Substitutions in a minibinder against a hemerythrin-like protein

A cysteine lies among proline, alanine and tyrosine side chains at the site studied here, forming a largely nonpolar patch flanked by acidic residues. The target is the hemerythrin-like domain-containing protein of a BD1-7 clade bacterium, and a 64-residue minibinder meets it with two helices. All structures and binding changes described here come from computer prediction, not from laboratory measurement.

Target sequence: MTDMYTQLVEDHVVLTDLLNSLEVVFSHYDENTDFNPDLGLILDTLEYITNYPEAYHHPLEERAFKYLLKRHMGDANIIREIQTQHIALEEETLELTRLFNAVANDCVVPIEELKTRLRHYVDAQRQHISTENINIFPVLAKLEESDWWDIASGLAIENLPCLPDDPCRSAYLDTVQYIREQSEKAYPELAS

Starting binder: MSAEEFRRERRREMLEERNRQIDEAKEDYERTGETRAELRAKIKRVMFLVFAEFLRSVRAFERQ

Predicted starting complex, target first:
């Protein structure tokens, strides 16, 4: 049996680590020299976010949020704001993926626009995670096993987690490890 | 071929393979009695597994 709350918490730790890596990309940029961003690292991270946080983490959170709202648990205004943020972040992930893919295929985009949009995205993701961690996850932490059973029973089939022996589960773990390794190679200061 | 050119070509190939497998899933859906939710589950899985294969091939090239 999967401990869904623990998985949600771990997902935030992983995503925060990957967002930190994206931010370091800009700390190595000199404003008056050639900006040569690691497009592979950026694209791999955006693709990860599309394939796991947005595909599985957000739908599980959305189901849990519906459960909280129905039972009048937590701050309803904050929960509804977070639901709006999921939509906005998912749209921005798609837009950035398209933008950086275009750059990777020799499309010319002003460097200042790339930096501004990526920084805004990283900041929005961090604020989103922080709001959930501070205002919503403490409420989820108080739920009992029977509450999580009810939450899980309401998941649509496309939102069910991969079983432990499914290649999808190992693909998740391998993907996170590969992106971390690539980040640490490119930016050794991340290795601690 | 440079590492950047290899990655660009491999990403293009990944997108083509992903689209091919998605089209197959849609054809299977039209031919069978699967629900739309089952189709969406297949598509999510295709997207993730193809991406994971892409990363493996890029890392193998970079280690050479």
């Amino acid at each position: 049996m999967t401990d869904m709350y623990t998985q949600l918490v771990e997902d935030h730790v992983v995503l925060t680590d990957l967002l930190n890596s994206l931010e370091v990309v800009f700390s190595h940029y000199d404003e008056n020299t050639d900006f040569n961003p690691d497009l592979g690292l950026i694209l791999d991270t955006l693709e990860y976010i599309t394939n796991y946080p947005e595909a599985y983490h957000h739908p599980l959170e959305e189901r849990a949020f519906k459960y909280l709202l129905k039972r009048h648990m937590g701050d309803a205004n904050i929960i509804r704001e977070i639901q709006t943020q999921h939509i906005a972040l998912e749209e921005e992930t798609l837009e950035l993926t398209r933008l950086f893919n275009a750059v990777a295929n020799d499309c010319v985009v002003p460097i200042e626009e790339l930096k501004t949009r990526l920084r805004h995205y990283v900041d929005a993701q961090r604020q989103h995670i922080s709001t959930e961690n501070i205002n919503i996850f403490p409420v989820l932490a108080k739920l009992e096993e029977s509450d999580w059973w009810d939450i899980a029973s309401g998941l649509a089939i496309e939102n069910l987690p991969c079983l432990p022996d499914d290649p999808c589960r190992s693909a998740y773990l391998d993907t996170v490890q590969y992106i971390r390794e690539q980040s640490e190679k490119a930016y050794p200061e991340l290795a601690s | 071929m440079s590492a950047e050119e290899f990655r660009r070509e491999r990403r293009r190939e990944m997108l083509e393979e992903r689209n091919r497998q998605i089209d197959e899933a849609k054809e299977d859906y039209e031919r069978t009695g699967e629900t739309r939710a089952e189709l969406r589950a297949k598509i999510k899985r295709v997207m993730f597994l193809v991406f994971a294969e892409f990363l493996r091939s890029v890392r193998a090239f970079e280690r050479q």

Each round makes one or more substitutions in the parent, meaning the best binder design so far, and compares the variant with it.

Q: In round 1, binder M47 on helix 2 only grazes target T50 and N51. Does M47→K impair binding?

A: No; predicted binding is left intact, and the starting design remains the parent. The lysine just brushes target N51, so neither side chain seems to contribute much in this setting.

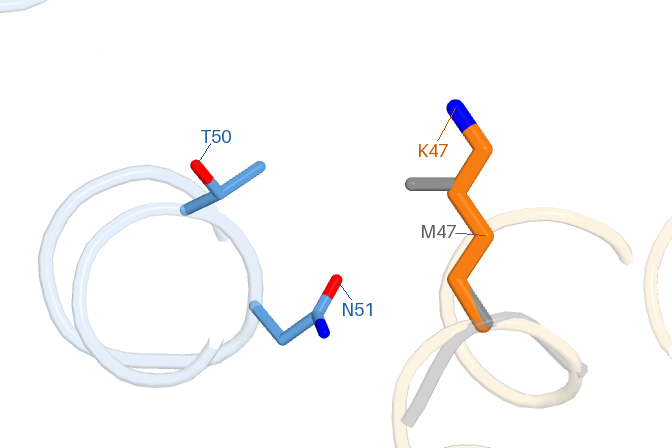
M47→K beside target T50 and N51, with the old side chain in gray, the new one in orange and target residues in blue. Throughout, dashed lines are the polar contacts of just the one model drawn; the discussion ignores those that don't recur across predictions.

Q: Binder F51 on helix 2 rests against target D44, E47, Y48 and T175. Does the F51→I variant of round 2 lose or gain affinity?

A: It loses a great deal of predicted affinity and is dropped. No reliable bound arrangement emerges. A shorter, branched side chain probably cannot span the surface that the flat ring covers.

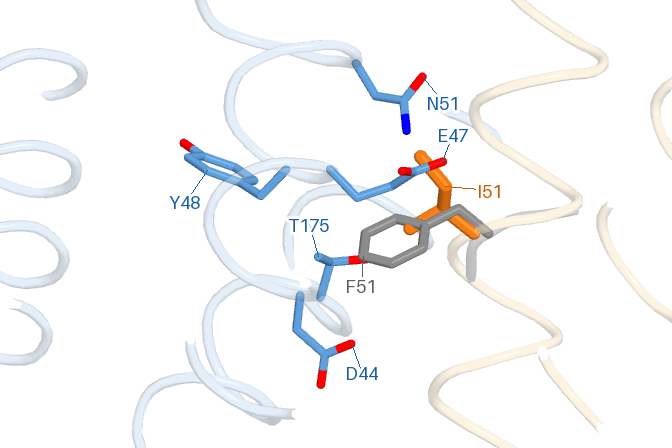
F51→I, laid onto the parent's pose, with target D44, E47, Y48, N51 and T175.

Q: On helix 2, binder R45 forms a salt bridge with target D166, while binder F48 lies against target N51, C168, A171 and Y172. What would you anticipate from R45→Y + F48→Q in round 3?

A: A steep decline in predicted binding, with no dependable placement of the binder. Removing a charge pair and putting a polar amide on a nonpolar patch could each be costly, but their effects cannot be separated here.

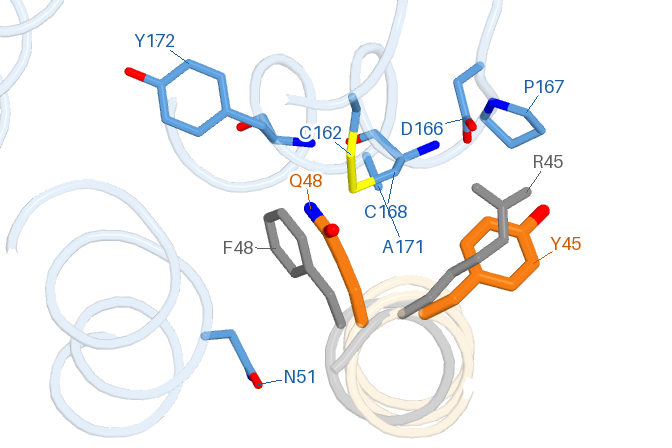
R45→Y + F48→Q, laid onto the parent's pose, near target N51, D166, C168, A171 and Y172.

Q: Binder E38 on helix 2 has only a glancing contact with target I157. Does E38→A, in round 4, impair binding?

A: Yes, modelled binding is impaired, so the glutamate stays. Alanine skims target I157 in much the same way, and the contacts do not explain the loss.

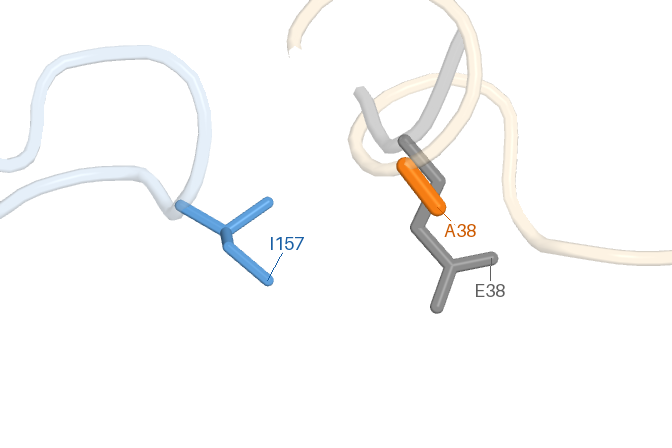
E38→A beside target I157.

Q: Round 5 makes F48→I, replacing the binder ring that covers target N51, C168, A171 and Y172. Is affinity lost or gained?

A: Predicted affinity is gained, and this variant becomes the parent. Isoleucine keeps target N51, C168 and Y172 and trades A171 for Y56. Binder R45 and L49 now reach target C168, and binder R11 hydrogen-bonds to the backbone of target G40, although binder F51 leaves target Y48 and binder L55 leaves target D44. A smaller side chain that is still hydrophobic may let helix 2 settle more snugly around the cysteine.

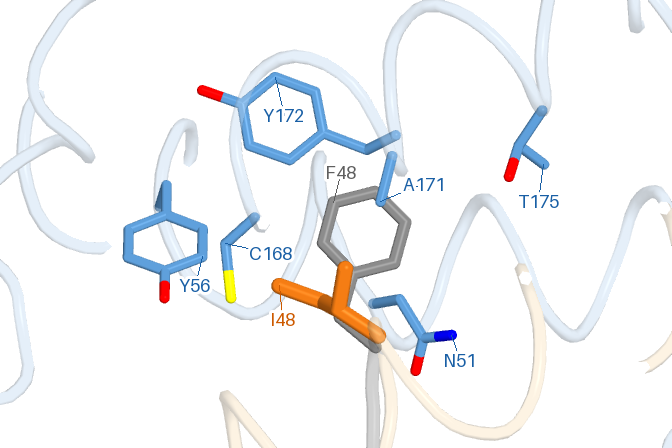
F48→I among target N51, Y56, C168, A171, Y172 and T175.

Q: On helix 2, binder A41 touches target E158. Binder K44 lies along target A55, Y56 and E158, hydrogen-bonding to N159 and to the backbone of A55 and E158. If you try A41→V + K44→A in round 6, what do you expect?

A: A large decline in computed binding, and the parent stands. Valine touches target E158 and L160, but the new alanine has no stable partner. Binder R11 also loses its bond to target G40, and binder I48 parts from target Y56. The missing lysine hydrogen bonds are a plausible cause, though the valine may share the blame.

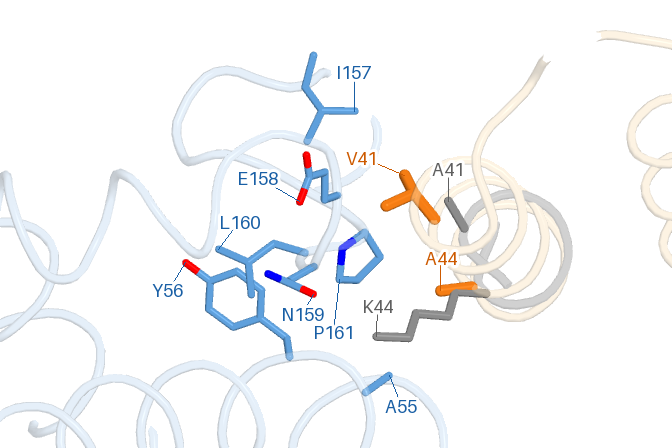
A41→V + K44→A near target A55, Y56, E158, N159 and L160.

Q: Binder R45 pairs with target D166 and leans on C168. Does R45→K weaken binding in round 7?

A: No; binding is predicted to stay about the same, and the parent keeps its arginine. Lysine preserves both interactions, while binder I48 exchanges target N51 for A171. Either long, positive side chain appears to suit the aspartate.

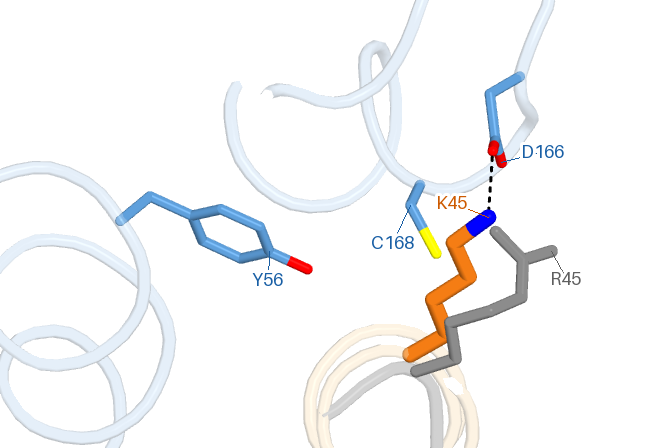
R45→K with target Y56, D166 and C168.

Q: Binder L49 on helix 2 sits against target P167 and C168. Can you tell whether L49→V, in round 8, loses or gains affinity?

A: It loses predicted affinity and is set aside. Valine keeps target C168 but no longer reaches P167. A salt bridge appears between binder R56 and target D174, while the bond from binder R11 to target G40 disappears. Valine is probably too short to cover this nonpolar surface.

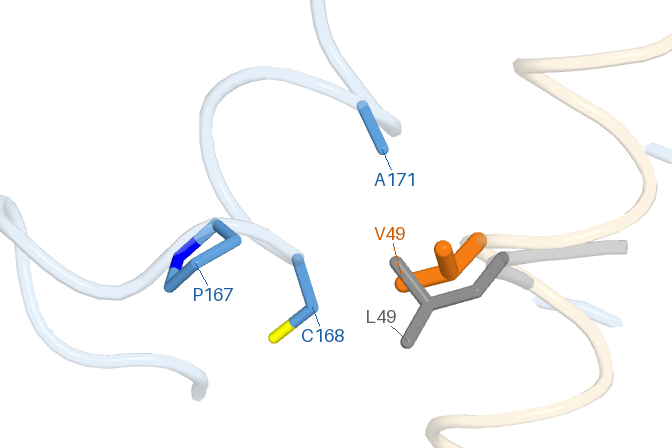
L49→V facing target P167, C168 and A171.

Q: Binder R11 on helix 1 bonds to the target's G40 backbone, touches L43 and pairs with D44. Binder I48 contacts target N51, Y56, C168 and Y172. What outcome would you anticipate for R11→H + I48→L in round 9?

A: Essentially no change in predicted binding, so neither substitution is kept. Histidine makes no lasting contact, and leucine retains only target C168 and Y172. Meanwhile binder E38 settles against target I157, and binder R56 pairs with target D174. These gains may offset the losses, or the lost contacts may be worth little.

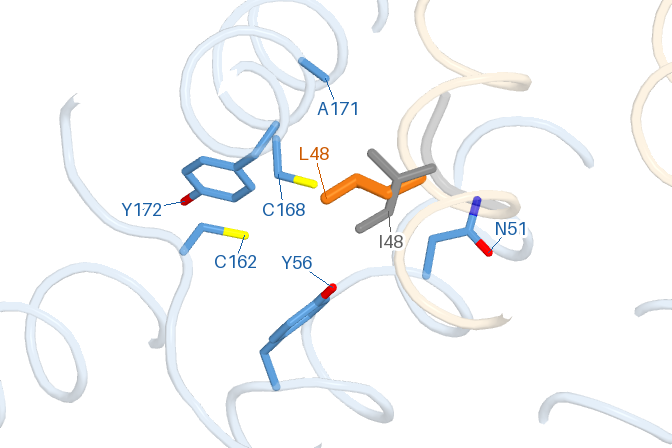
I48→L among target N51, Y56, C168, A171 and Y172.

Q: In the parent, binder M47 hydrogen-bonds through its backbone to target N51, and binder L49 meets target P167 and C168. Does M47→K + L49→F impair binding in round 10?

A: No, it improves predicted binding, and both substitutions pass into the new parent. Lysine keeps the backbone bond, and phenylalanine covers target A171 as well as P167 and C168. Binder R7, I48 and F51 regain contact with target G40, A171 and Y48, respectively. Broader nonpolar coverage would fit the earlier loss with valine, but neither substitution is tested alone on this parent, so the gain belongs to the pair.

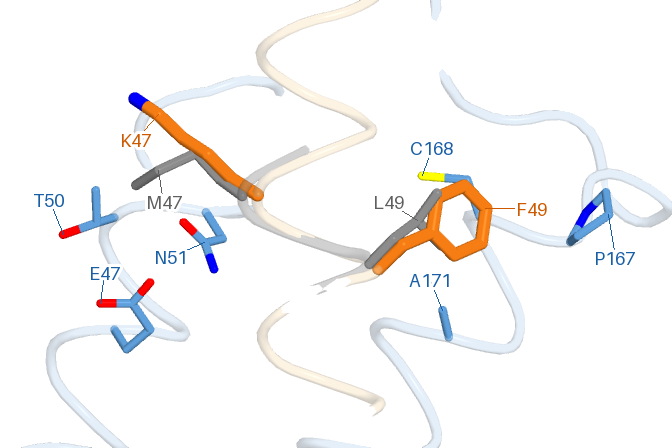
M47→K + L49→F with target E47, T50, N51, P167, C168 and A171.

Q: Binder K44 still lies along target A55, Y56 and E158, bonding to N159 and the backbone of A55 and E158. Does K44→I lose or gain affinity in round 11?

A: Predicted affinity falls sharply, and no convincing complex forms. Isoleucine has neither the reach of lysine nor its hydrogen-bonding amino group, and this polar niche probably needs both. The result also supports the suspicion about the lysine in round 6.

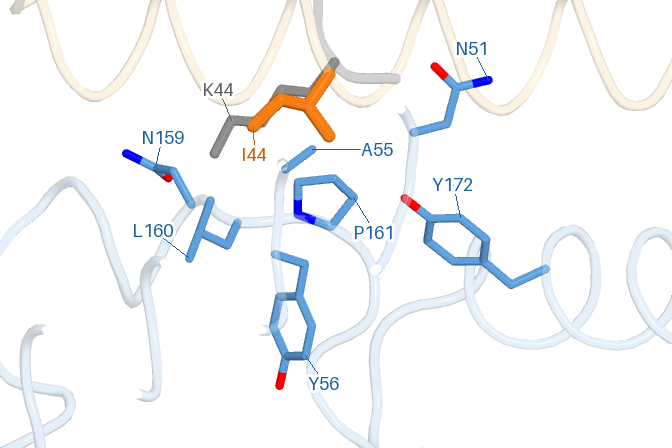
K44→I near target N51, A55, Y56, N159 and Y172.

Q: Binder K47 makes a backbone hydrogen bond to target N51. If you try K47→L in round 12, what happens to binding?

A: A decline is predicted, and lysine stays. The backbone bond survives, but binder R11 loses its bond to target G40, binder R18 its salt bridge to target E47, and binder R45 its contact with target C168. The effect may be an indirect shift in how the binder sits. Charge alone is a doubtful explanation, since uncharged methionine matches lysine in round 1.

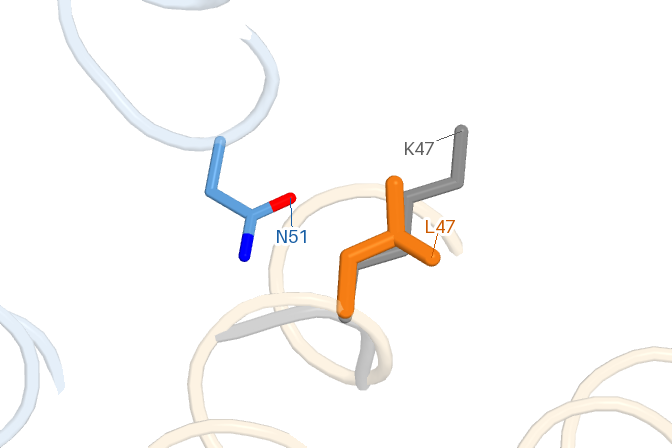
K47→L beside target N51.

Q: Binder A37 on helix 2 scarcely reaches target E158. Does A37→G harm binding in round 13?

A: No; modelled binding is about the same, and the parent is unchanged. Glycine only skirts target I157 and E158, which suggests that a methyl group at this edge of the interface matters little.

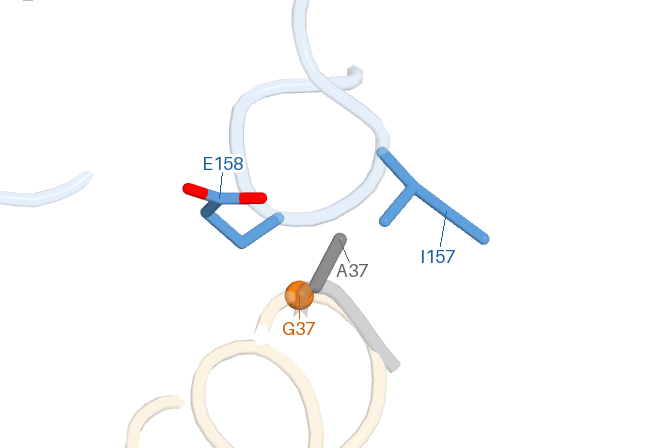
A37→G next to target I157 and E158.

Q: Binder K47 has its backbone bond to target N51, and binder R59, late in helix 2, rests on target Y178. Does the K47→R + R59→E variant of round 14 gain or lose affinity?

A: It loses heavily in predicted affinity and is discarded. The new arginine forms a salt bridge with target E47 and a hydrogen bond with N51. The glutamate still rests on target Y178 but brings its negative charge close to E181. Repulsion there may outweigh the new salt bridge, although neither substitution is isolated.

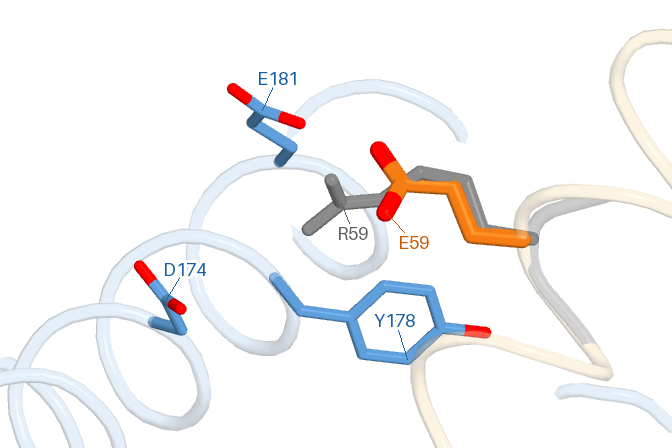
R59→E with target D174, Y178 and E181.

Q: Binder R7 on helix 1 touches target G40 and pairs with D44, while binder R45 pairs with target D166 and touches C168. What would you expect from R7→A + R45→E in round 15?

A: A severe drop in computed binding, leaving the binder's position uncertain. The pair removes salt bridges from both helices and would set a glutamate opposite target D166. Both changes seem ill suited to an acidic surface, but the share of each is unknown.

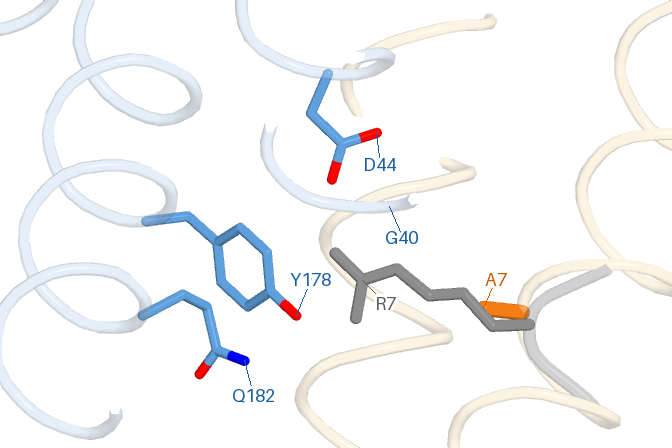
R7→A, laid onto the parent's pose, with target G40, D44, Y178 and Q182.

Q: Binder L55 on helix 2 nestles against target T175 and Y178. Does L55→Y impair binding in round 16?

A: Yes, predicted binding is greatly impaired. Tyrosine keeps those contacts and also touches and hydrogen-bonds to target D44, while binder R56 pairs with target D174. However, binder R7 loses target G40 and its salt bridge with D44, and binder R45 leaves target C168. The bulkier side chain may displace R7 from the aspartate, costing more than the new bonds return.

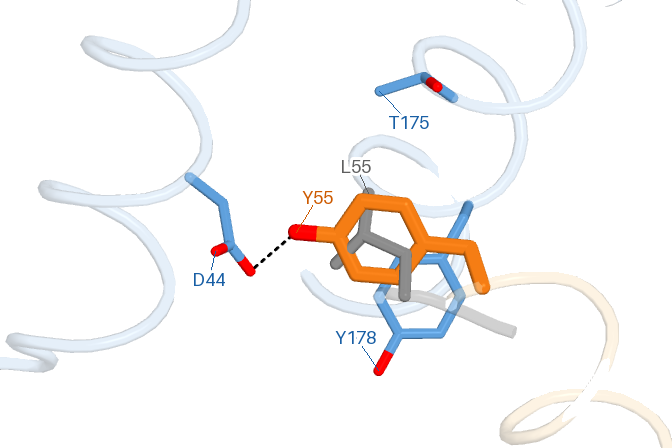
L55→Y with target D44, T175 and Y178.

The best design overall is the one from round 10, carrying M47→K + F48→I + L49→F. It is predicted to bind far better than the starting design, and its interface is modelled with confidence.

Final binder: MSAEEFRRERRREMLEERNRQIDEAKEDYERTGETRAELRAKIKRVKIFVFAEFLRSVRAFERQ

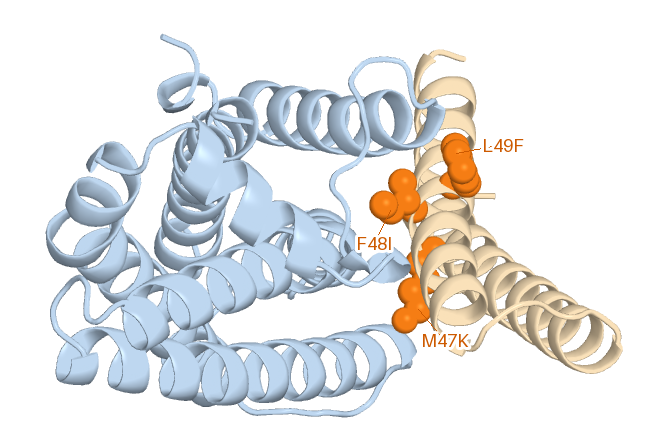
The whole final complex, with the target in pale blue, the binder in pale orange and the side chains that differ from the start as orange spheres.

For this target, the predictions favor a hydrophobic face on binder helix 2 with side chains sized to each spot. At binder position 48, isoleucine does better than phenylalanine near target C168 and Y172. At 49, phenylalanine, introduced together with lysine at 47, spreads over target P167, C168 and A171. Binder position 51 favors its aromatic ring against target Y48 and T175, and 55 favors leucine against target T175 and Y178.

Around that face, the predictions favor positive charge. The clearest case is binder K44, with its hydrogen bonds to target A55, E158 and N159. Either arginine or lysine serves at binder position 45 opposite target D166, and the helix 1 arginines meet target D44 and E47, though binder R11 appears replaceable in at least one combination.

In the binder, the predictions argue against isoleucine at 44 or 51, valine at 49, tyrosine at 55 and, for less clear reasons, leucine at 47 and alanine at 38. Paired substitutions also warn, less directly, against a polar residue at 48 and against acidic side chains facing target D166 or E181.